The site on this target, UPF0235 protein ENR54_03040 from Planctomycetota, poses a mixed chemical problem. An exposed strand edge offers backbone hydrogen bonds, the helices beside it present nonpolar side chains, and charged groups line the rim. A binder has to cover the oily surface without stranding the polar groups.

Target: MIELTEHREGIILRVRAQPGASRNAVLGSHGGALKISVTSPPEKGKANAAISEVLCEVLGLRHDQVVLLGGAGSRNKRFLIRGLTPAQLHAQLAVD

Starting nanobody: QVQLQESGGGLVQAGGSLRLSCAASGTDISINIVGWYRQAPGKERELVAGITRGGVEIYADSVKGRFTISRDNAKNTVYLQMNSLKPEDTAVYYCAVAPEDVRNFGSEYYYWGQGTQVTVSS

Modelled complex:
Amino acid sequence: MIELTEHREGIILRVRAQPGASRNAVLGSHGGALKISVTSPPEKGKANAAISEVLCEVLGLRHDQVVLLGGAGSRNKRFLIRGLTPAQLHAQLAVD
Amino acid sequence: QVQLQESGGGLVQAGGSLRLSCAASGTDISINIVGWYRQAPGKERELVAGITRGGVEIYADSVKGRFTISRDNAKNTVYLQMNSLKPEDTAVYYCAVAPEDVRNFGSEYYYWGQGTQVTVSS
């Protein structure tokens, strides 16, 4: 189950990152966060961009609707998602 | 016209494995959102696993670590490898392919196969 936090501009989504993986994938929840693997190397700038692209792809969003708010150098990241409700996020991310 | 034909369902004991296949025609799975959904009696149809247009895989919480989606673009075929099956995985499994203008999972405009029954006995 992912924990979503309301924000004045949208919804905060916590992400647990797995860089350097064999595939780009959304792997369900992990401790209230969405687990995302990316093939990009663990260098924080590359993994962050790849995770943003994964979110845009899965949610059908434009790049300005997905904003990294925190955790740029951490596996535990926070993203602002604009333009979707919590119900839409749960459904589209296949999480409870 | 789009046609999707599922195969590979059946009866299996808990802990077992099955591999589902979905042969598609009339649409190109390499450029469309594709996925596997399931519907158990008395429940809503739910996404099990999918692949975005850009090749990003998505897995439902209920199947993470046990199921793997894949596709063979040359054969225009989507697969679902199901391992460590549990009785709660019992459902009709549907292959789905989105129309070219759909960009997110959960659209009501997906093309659907007829479904294949998976039954997991305890």

Residues are numbered sequentially along each chain, not by an antibody scheme. The structures are predictions, and every binding outcome is computed from them rather than measured. Each change is made to the baseline, the best design so far.

## Trial 1: position 108

Put simply, arginine in place of Glu108, in the binder's CDR3, is predicted to tighten binding. Neither residue makes steady contact with the target, so contacts do not explain the gain, though the charge reversal may act at a distance. Arg108 enters the baseline.

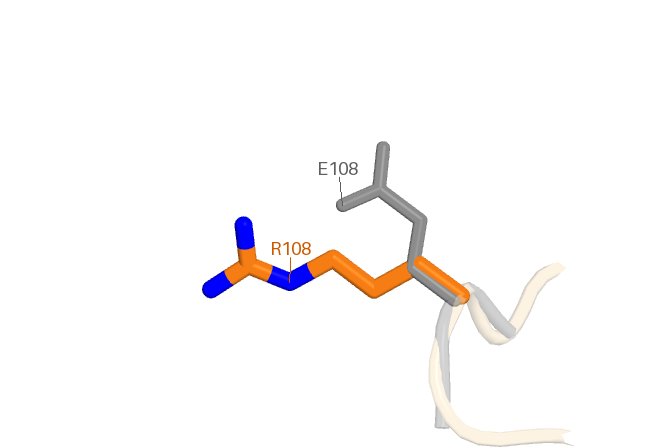
Arginine in place of Glu108, with the old side chain gray and the new one orange; target residues, blue in the close-ups, are too distant to appear here. Dashes in these pictures mark polar contacts in a single prediction; the text goes by what most predictions agree on, which may be fewer bonds.

## Trial 2: positions 53, 55, 56 and 57

In CDR2, tyrosines in place of Arg53 and Gly55, threonine in place of Val56 and asparagine in place of Glu57 likely make a far looser binder. The variant has no reliable placement on the target. In the baseline, binder Val56 nestles against target Asn24, Val54, Glu57 and Val58, and binder Glu57 forms a salt bridge with target Arg23. Threonine adds polarity and asparagine removes the charge, but the bulky tyrosines could also be responsible.

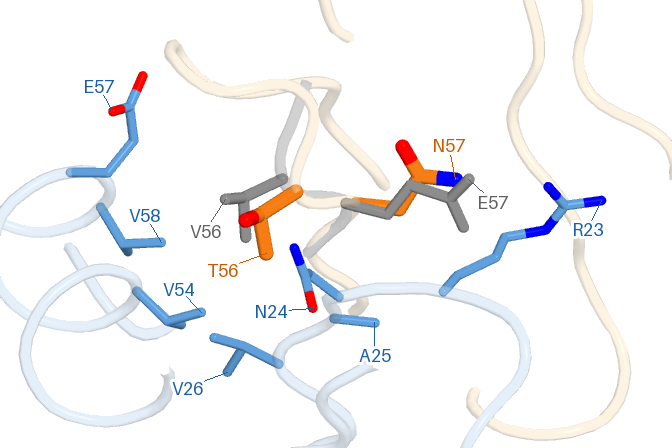
Thr56 and Asn57 laid onto the baseline pose, near target Arg23, Asn24, Val54 and Val58.

## Trial 3: positions 32, 58 and 109

If the binder takes arginine in place of Asn32 (CDR1), leucine in place of Ile58 (CDR2) and asparagine in place of Tyr109 (CDR3), predicted binding goes up. Like isoleucine, Leu58 touches target Val26 and Leu93, but it trades Ala94 for Val58, while binder Leu47 picks up Ala94. Leucine branches farther from the backbone and may fit this nonpolar patch better. The other positions make no steady contact, yet may share the credit. All three changes are kept.

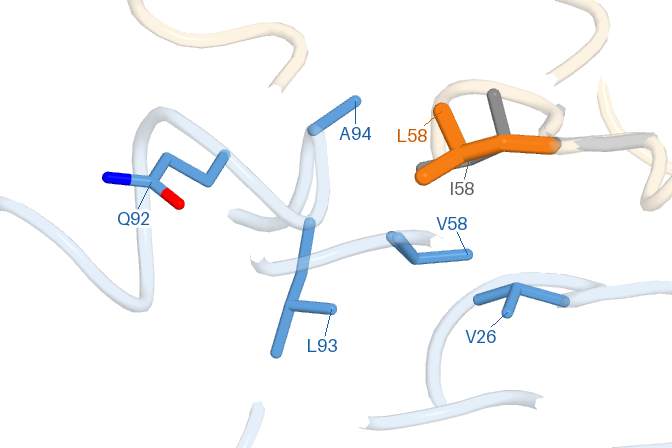
Leucine in place of Ile58, among target Val26, Val58, Leu93 and Ala94.

## Trial 4: positions 52, 57 and 106

Were the binder to take histidine in place of Thr52, methionine in place of Glu57 and glutamine in place of Gly106, the predicted result would be a large loss of binding. His52 lacks threonine's hydrogen bond to target Glu57. Met57 keeps the backbone bonds to target Asn24 and Val26 but cannot form the salt bridge. New hydrogen bonds, including one from Gln106 in CDR3 to target Gln92, apparently fail to compensate.

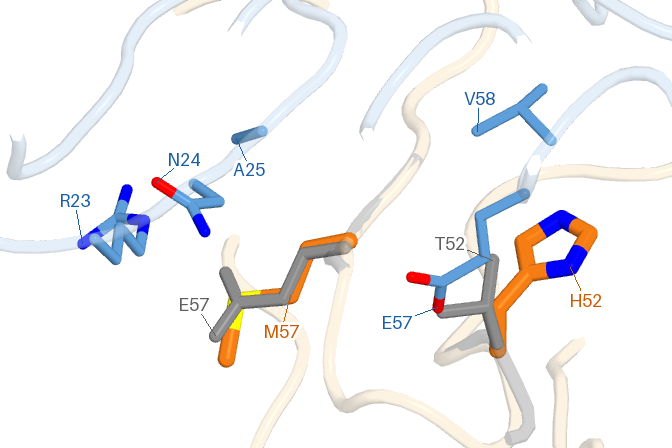
Met57 and His52 beside target Arg23, Asn24, Glu57 and Val58.

## Trial 5: position 31

Consider threonine in place of Ile31, in CDR1. It leaves predicted binding about the same. Neither side chain steadily touches the target, and binder Asp61 loses its contact with target Gly28 at no evident cost. The baseline keeps isoleucine.

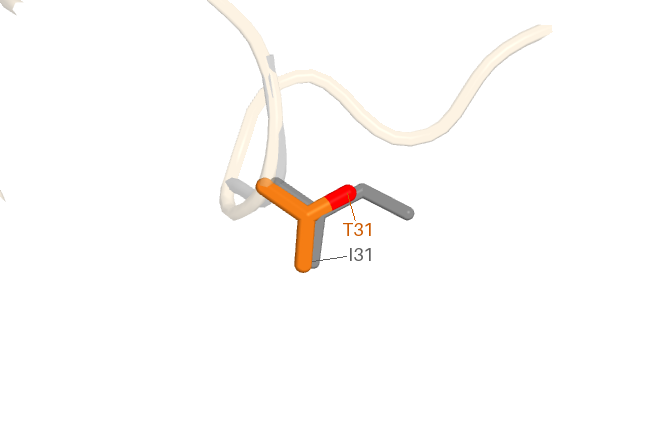
Threonine in place of Ile31, with no target residue close enough to draw.

## Trial 6: positions 33, 34, 99 and 110

All told, the variant with leucine in place of Ile33, serine in place of Val34, glycine in place of Pro99 and phenylalanine in place of Tyr110 is predicted to bind more strongly. None of these CDR1 and CDR3 residues makes steady target contact. However, binder Arg103 gains a backbone hydrogen bond with target Gly60, while binder Phe105 eases away from target Val58. CDR3 may be settling differently, perhaps helped by glycine's flexibility. All four changes join the baseline.

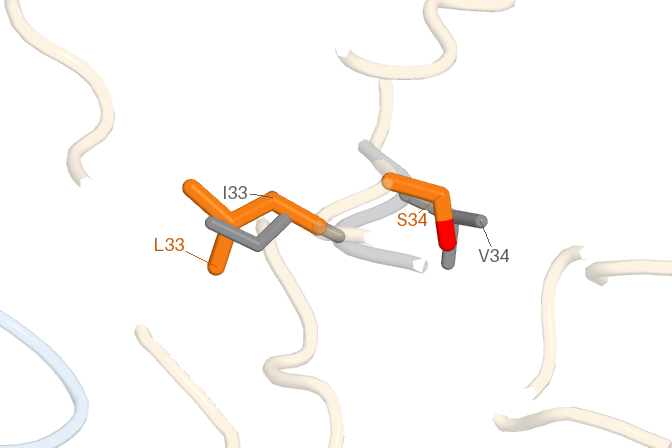
Leu33 and Ser34, with no target residue in range.

## Trial 7: positions 56, 103 and 106

In short, leucine in place of Val56, proline in place of Arg103 and tyrosine in place of Gly106 greatly loosen predicted binding. No dependable binding orientation emerges. Leucine enlarges a closely surrounded side chain, proline constrains the backbone that bonds to target Gly60, and tyrosine adds bulk near target Gln92. Any of these could contribute.

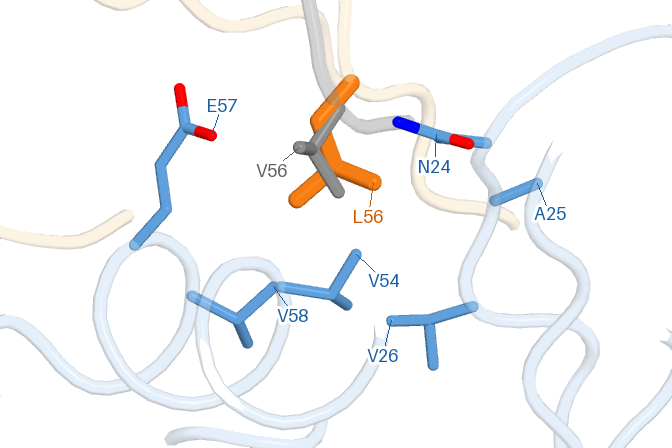
Leucine in place of Val56, near target Asn24, Val54, Glu57 and Val58.

## Trial 8: position 105

Histidine in place of Phe105, in CDR3, likely makes the binder much looser than the baseline. The complex becomes too uncertain to read. Phenylalanine only grazes target Val58 and Gln92, so direct contacts hardly explain the size of the loss. Its nonpolar ring may support the loop in a way that polar histidine cannot.

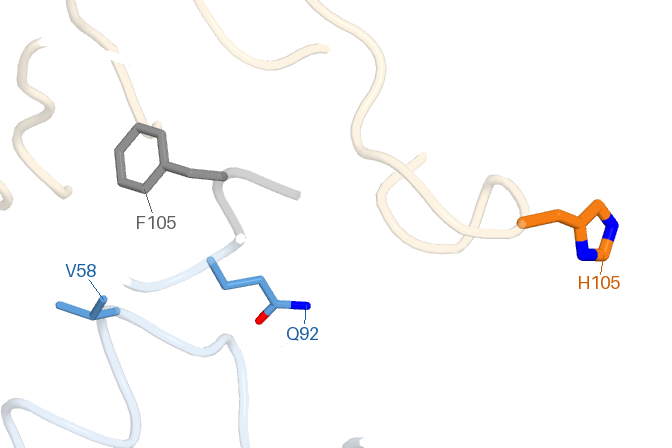
Histidine in place of Phe105, laid onto the baseline pose near target Val58 and Gln92.

## Trial 9: positions 55, 57 and 103

With leucine in place of Gly55, glutamine in place of Glu57 and tyrosine in place of Arg103, predicted binding drops sharply. Leu55, like glycine, just brushes the target, and the backbone bonds at binder positions 57 and 103 survive. What disappears is the salt bridge to target Arg23, since glutamine has glutamate's shape without its charge. That is a plausible cause, though not an isolated one.

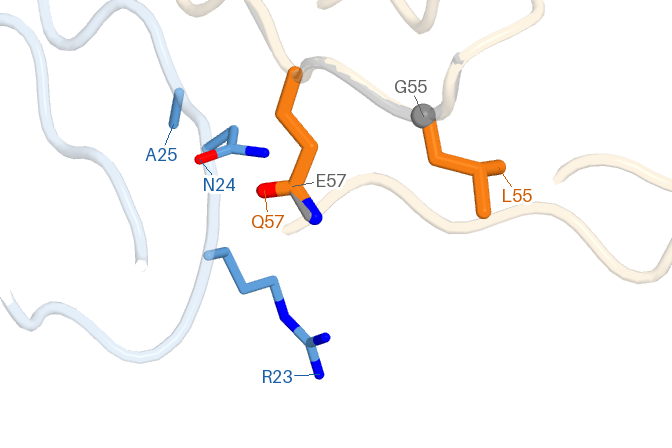
Gln57 and Leu55 beside target Arg23, Asn24 and Ala25.

## Trial 10: position 103

Were the binder to take lysine in place of Arg103, predicted binding would stay about level. The hydrogen bond to target Gly60 runs through the backbone and persists, and lysine is similarly long and positive. Arginine stays in the baseline.

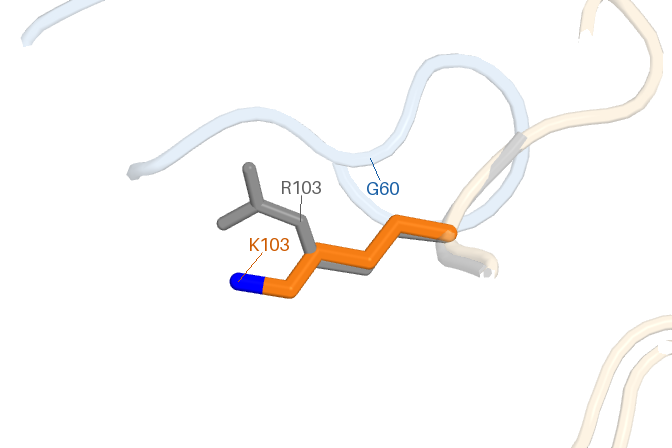
Lysine in place of Arg103, next to target Gly60.

## Trial 11: position 56

Take leucine in place of Val56 on its own. It severely hurts predicted binding. Leucine keeps valine's partners and adds target Ala25, but its neighbours suffer: binder Thr52 loses target Val58, and binder Glu57 loses both Ala25 and the backbone bond to Asn24. The longer side chain seems to wedge CDR2 away from the strand. This change alone could account for much of the loss in trial 7.

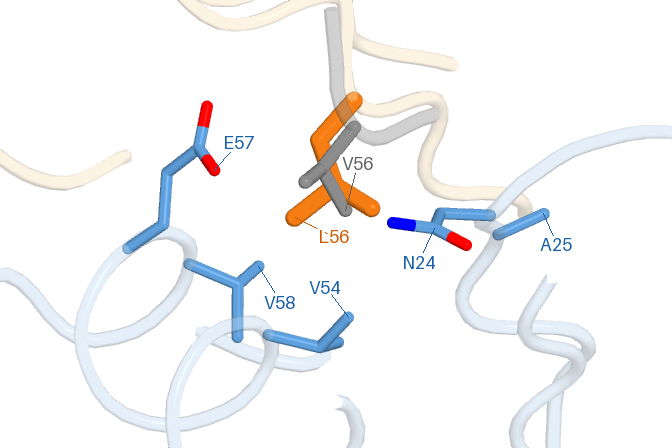
Leucine in place of Val56, against target Asn24, Ala25, Val54, Glu57 and Val58.

## Trial 12: position 103

Overall, the variant with tyrosine in place of Arg103 is predicted to bind more weakly. The backbone bond to target Gly60 remains, so contacts do not explain it. Since lysine is tolerated, positive charge or a flexible side chain may matter here. The drop is smaller than in trial 9, suggesting that the CDR2 changes there carry a cost too.

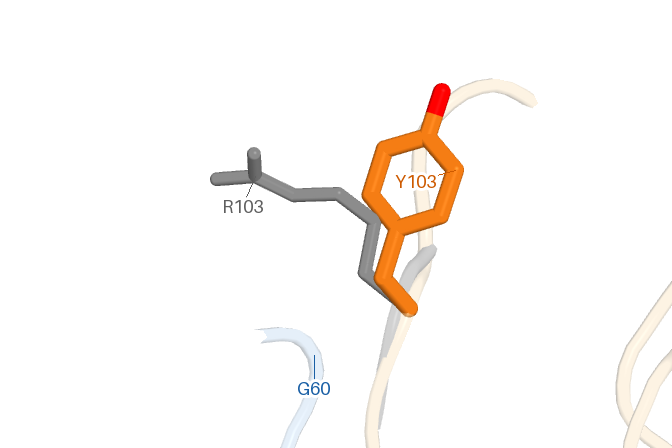
Tyrosine in place of Arg103, next to target Gly60.

## Trial 13: positions 52, 56 and 103

Simply put, arginine in place of Thr52, tyrosine in place of Val56 and aspartate in place of Arg103 make predicted binding far weaker. The binder finds no convincing seat. Large side chains replace the small ones that rest on target Glu57 and Val58, which probably crowds that helix, and the charge reversal at 103 may add to the cost.

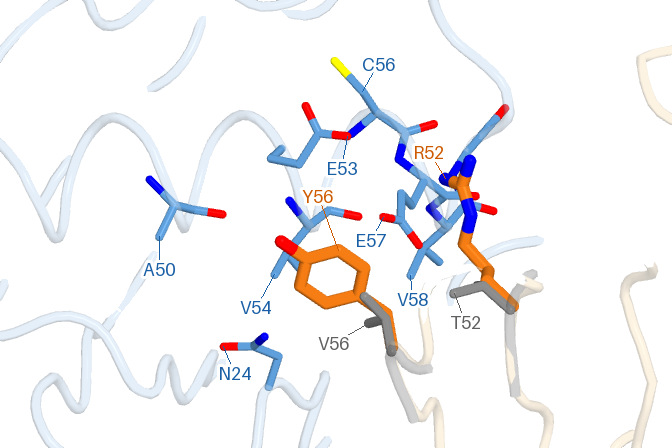
Tyr56 and Arg52 laid onto the baseline pose, near target Asn24, Val54, Glu57 and Val58.

## Trial 14: positions 56, 57, 59 and 106

Threonine in place of Val56, aspartate in place of Glu57, phenylalanine in place of Tyr59 and lysine in place of Gly106 likely give a much looser binder. Asp57 preserves the salt bridge, and Lys106 hydrogen-bonds to the backbone of target Ala91. However, Thr56 bonds to target Glu57 while leaving Val54 and Val58, and Phe59 loses tyrosine's backbone bond with target Val26 and its contact with Leu27. Binder Leu47, Thr52 and Leu58 also shed nonpolar contacts. The new polar bonds seem a poor exchange.

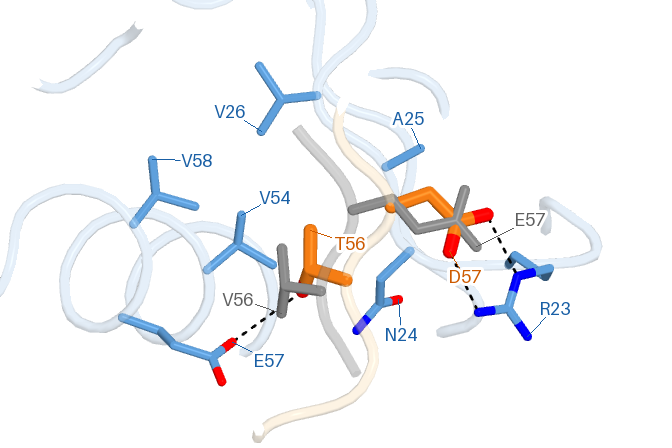
Thr56 and Asp57 near target Arg23, Asn24, Val26, Val54 and Glu57.

## Trial 15: positions 34, 58 and 108

If the binder returns to valine in place of Ser34, isoleucine in place of Leu58 and glutamate in place of Arg108, predicted binding falls steeply. Ile58 holds target Val26 and Leu93 but lets go of Val58. Positions 34 and 108 still make no steady contact, though trial 1 suggests that giving up the arginine is part of the cost.

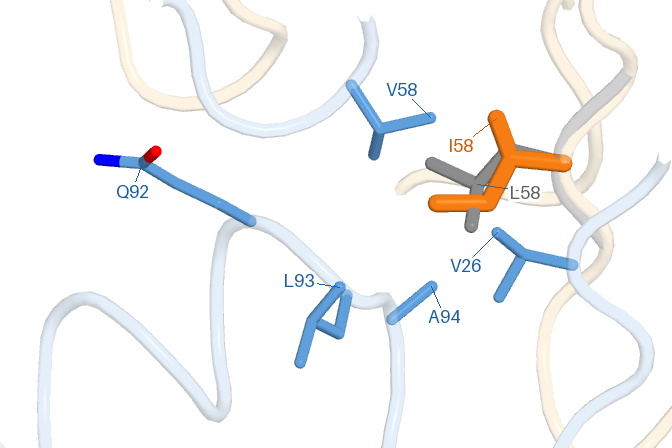
Isoleucine in place of Leu58, among target Val26, Val58, Leu93 and Ala94.

## Trial 16: positions 98, 101 and 107

Were CDR3 to take glycine in place of Ala98, glutamate in place of Asp101 and alanine in place of Ser107, predicted binding would hardly move. None steadily touches the target. Binder Asp61 loses contact with target Val95 but also escapes the like charge of target Asp96, and these effects may cancel. The baseline stands.

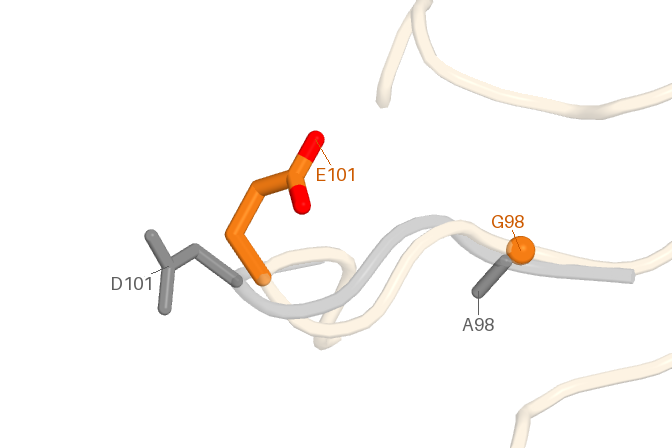
Gly98 and Glu101, with no target residue near enough to show.

## Trial 17: positions 52, 56 and 105

Consider histidine in place of Thr52, tyrosine in place of Val56 and asparagine in place of Phe105. Together they badly hurt predicted binding, leaving no trustworthy arrangement of the complex. The new rings probably crowd the helix bearing target Glu57 and Val58, while asparagine, like histidine in trial 8, makes position 105 polar.

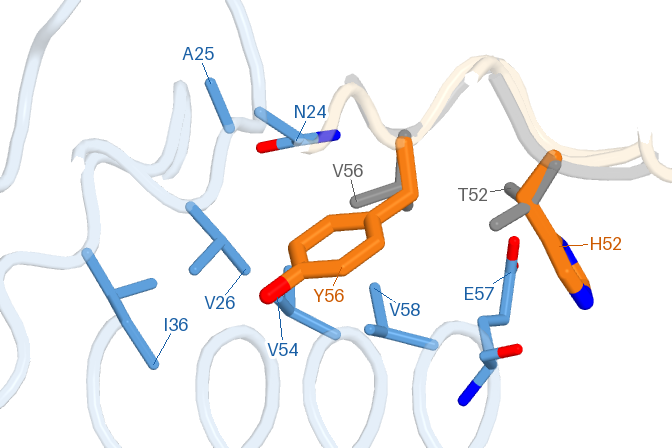
Tyr56 and His52 laid onto the baseline pose, near target Asn24, Val54, Glu57 and Val58.

## Trial 18: positions 32, 58 and 110

All told, the variant with asparagine in place of Arg32, isoleucine in place of Leu58 and tyrosine in place of Phe110 is predicted to bind far more weakly. Ile58 touches target Ala94 but again misses Val58, and binder Asp61 shifts from target Val95 toward Gly28. The pattern supports leucine, although the other reversions, at positions without steady contact, may contribute.

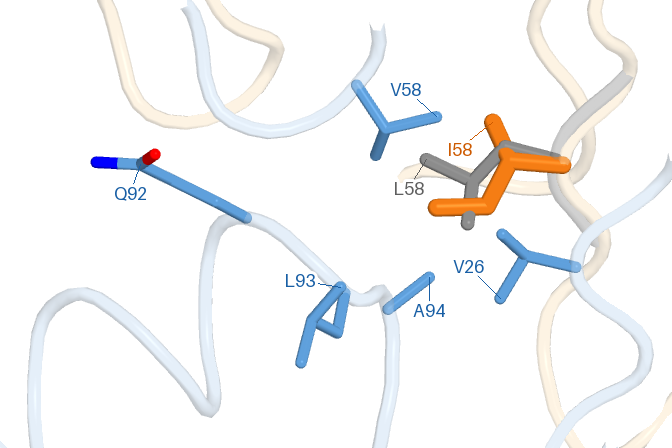
Isoleucine in place of Leu58, beside target Val26, Val58, Leu93 and Ala94.

## What this target wants

The best design is the baseline from trial 6, which includes the changes from trials 1 and 3. It has a confidently modelled interface and is predicted to bind far better than the start.

Final design: QVQLQESGGGLVQAGGSLRLSCAASGTDISIRLSGWYRQAPGKERELVAGITRGGVELYADSVKGRFTISRDNAKNTVYLQMNSLKPEDTAVYYCAVAGEDVRNFGSRNFYWGQGTQVTVSS

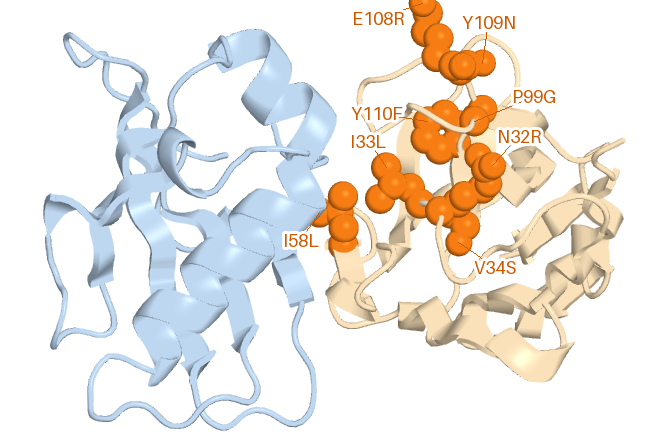
The whole final complex, with the target pale blue, the binder pale orange and side chains that differ from the start as orange spheres.

CDR2 carries the interface, with binder Glu57 and Tyr59 pairing their backbones with the target's strand edge. Framework Asp61 and Lys64 extend the hydrogen bonding to target Ser29. The predictions favor compact, nonpolar valine at binder position 56. With less certainty, since these positions never change alone, they favor a small hydroxyl side chain at 52 for target Glu57, an acid at 57 for target Arg23, and leucine at 58 for target Val26, Val58 and Leu93.

In CDR3, they favor arginine or lysine at 103, phenylalanine at 105 and arginine over glutamate at 108, so residues with little direct contact still count. They disfavor extra bulk at 56 and probably 52, polar side chains at 105, and new contacts gained at the expense of the strand pairing or the nonpolar fit beside it.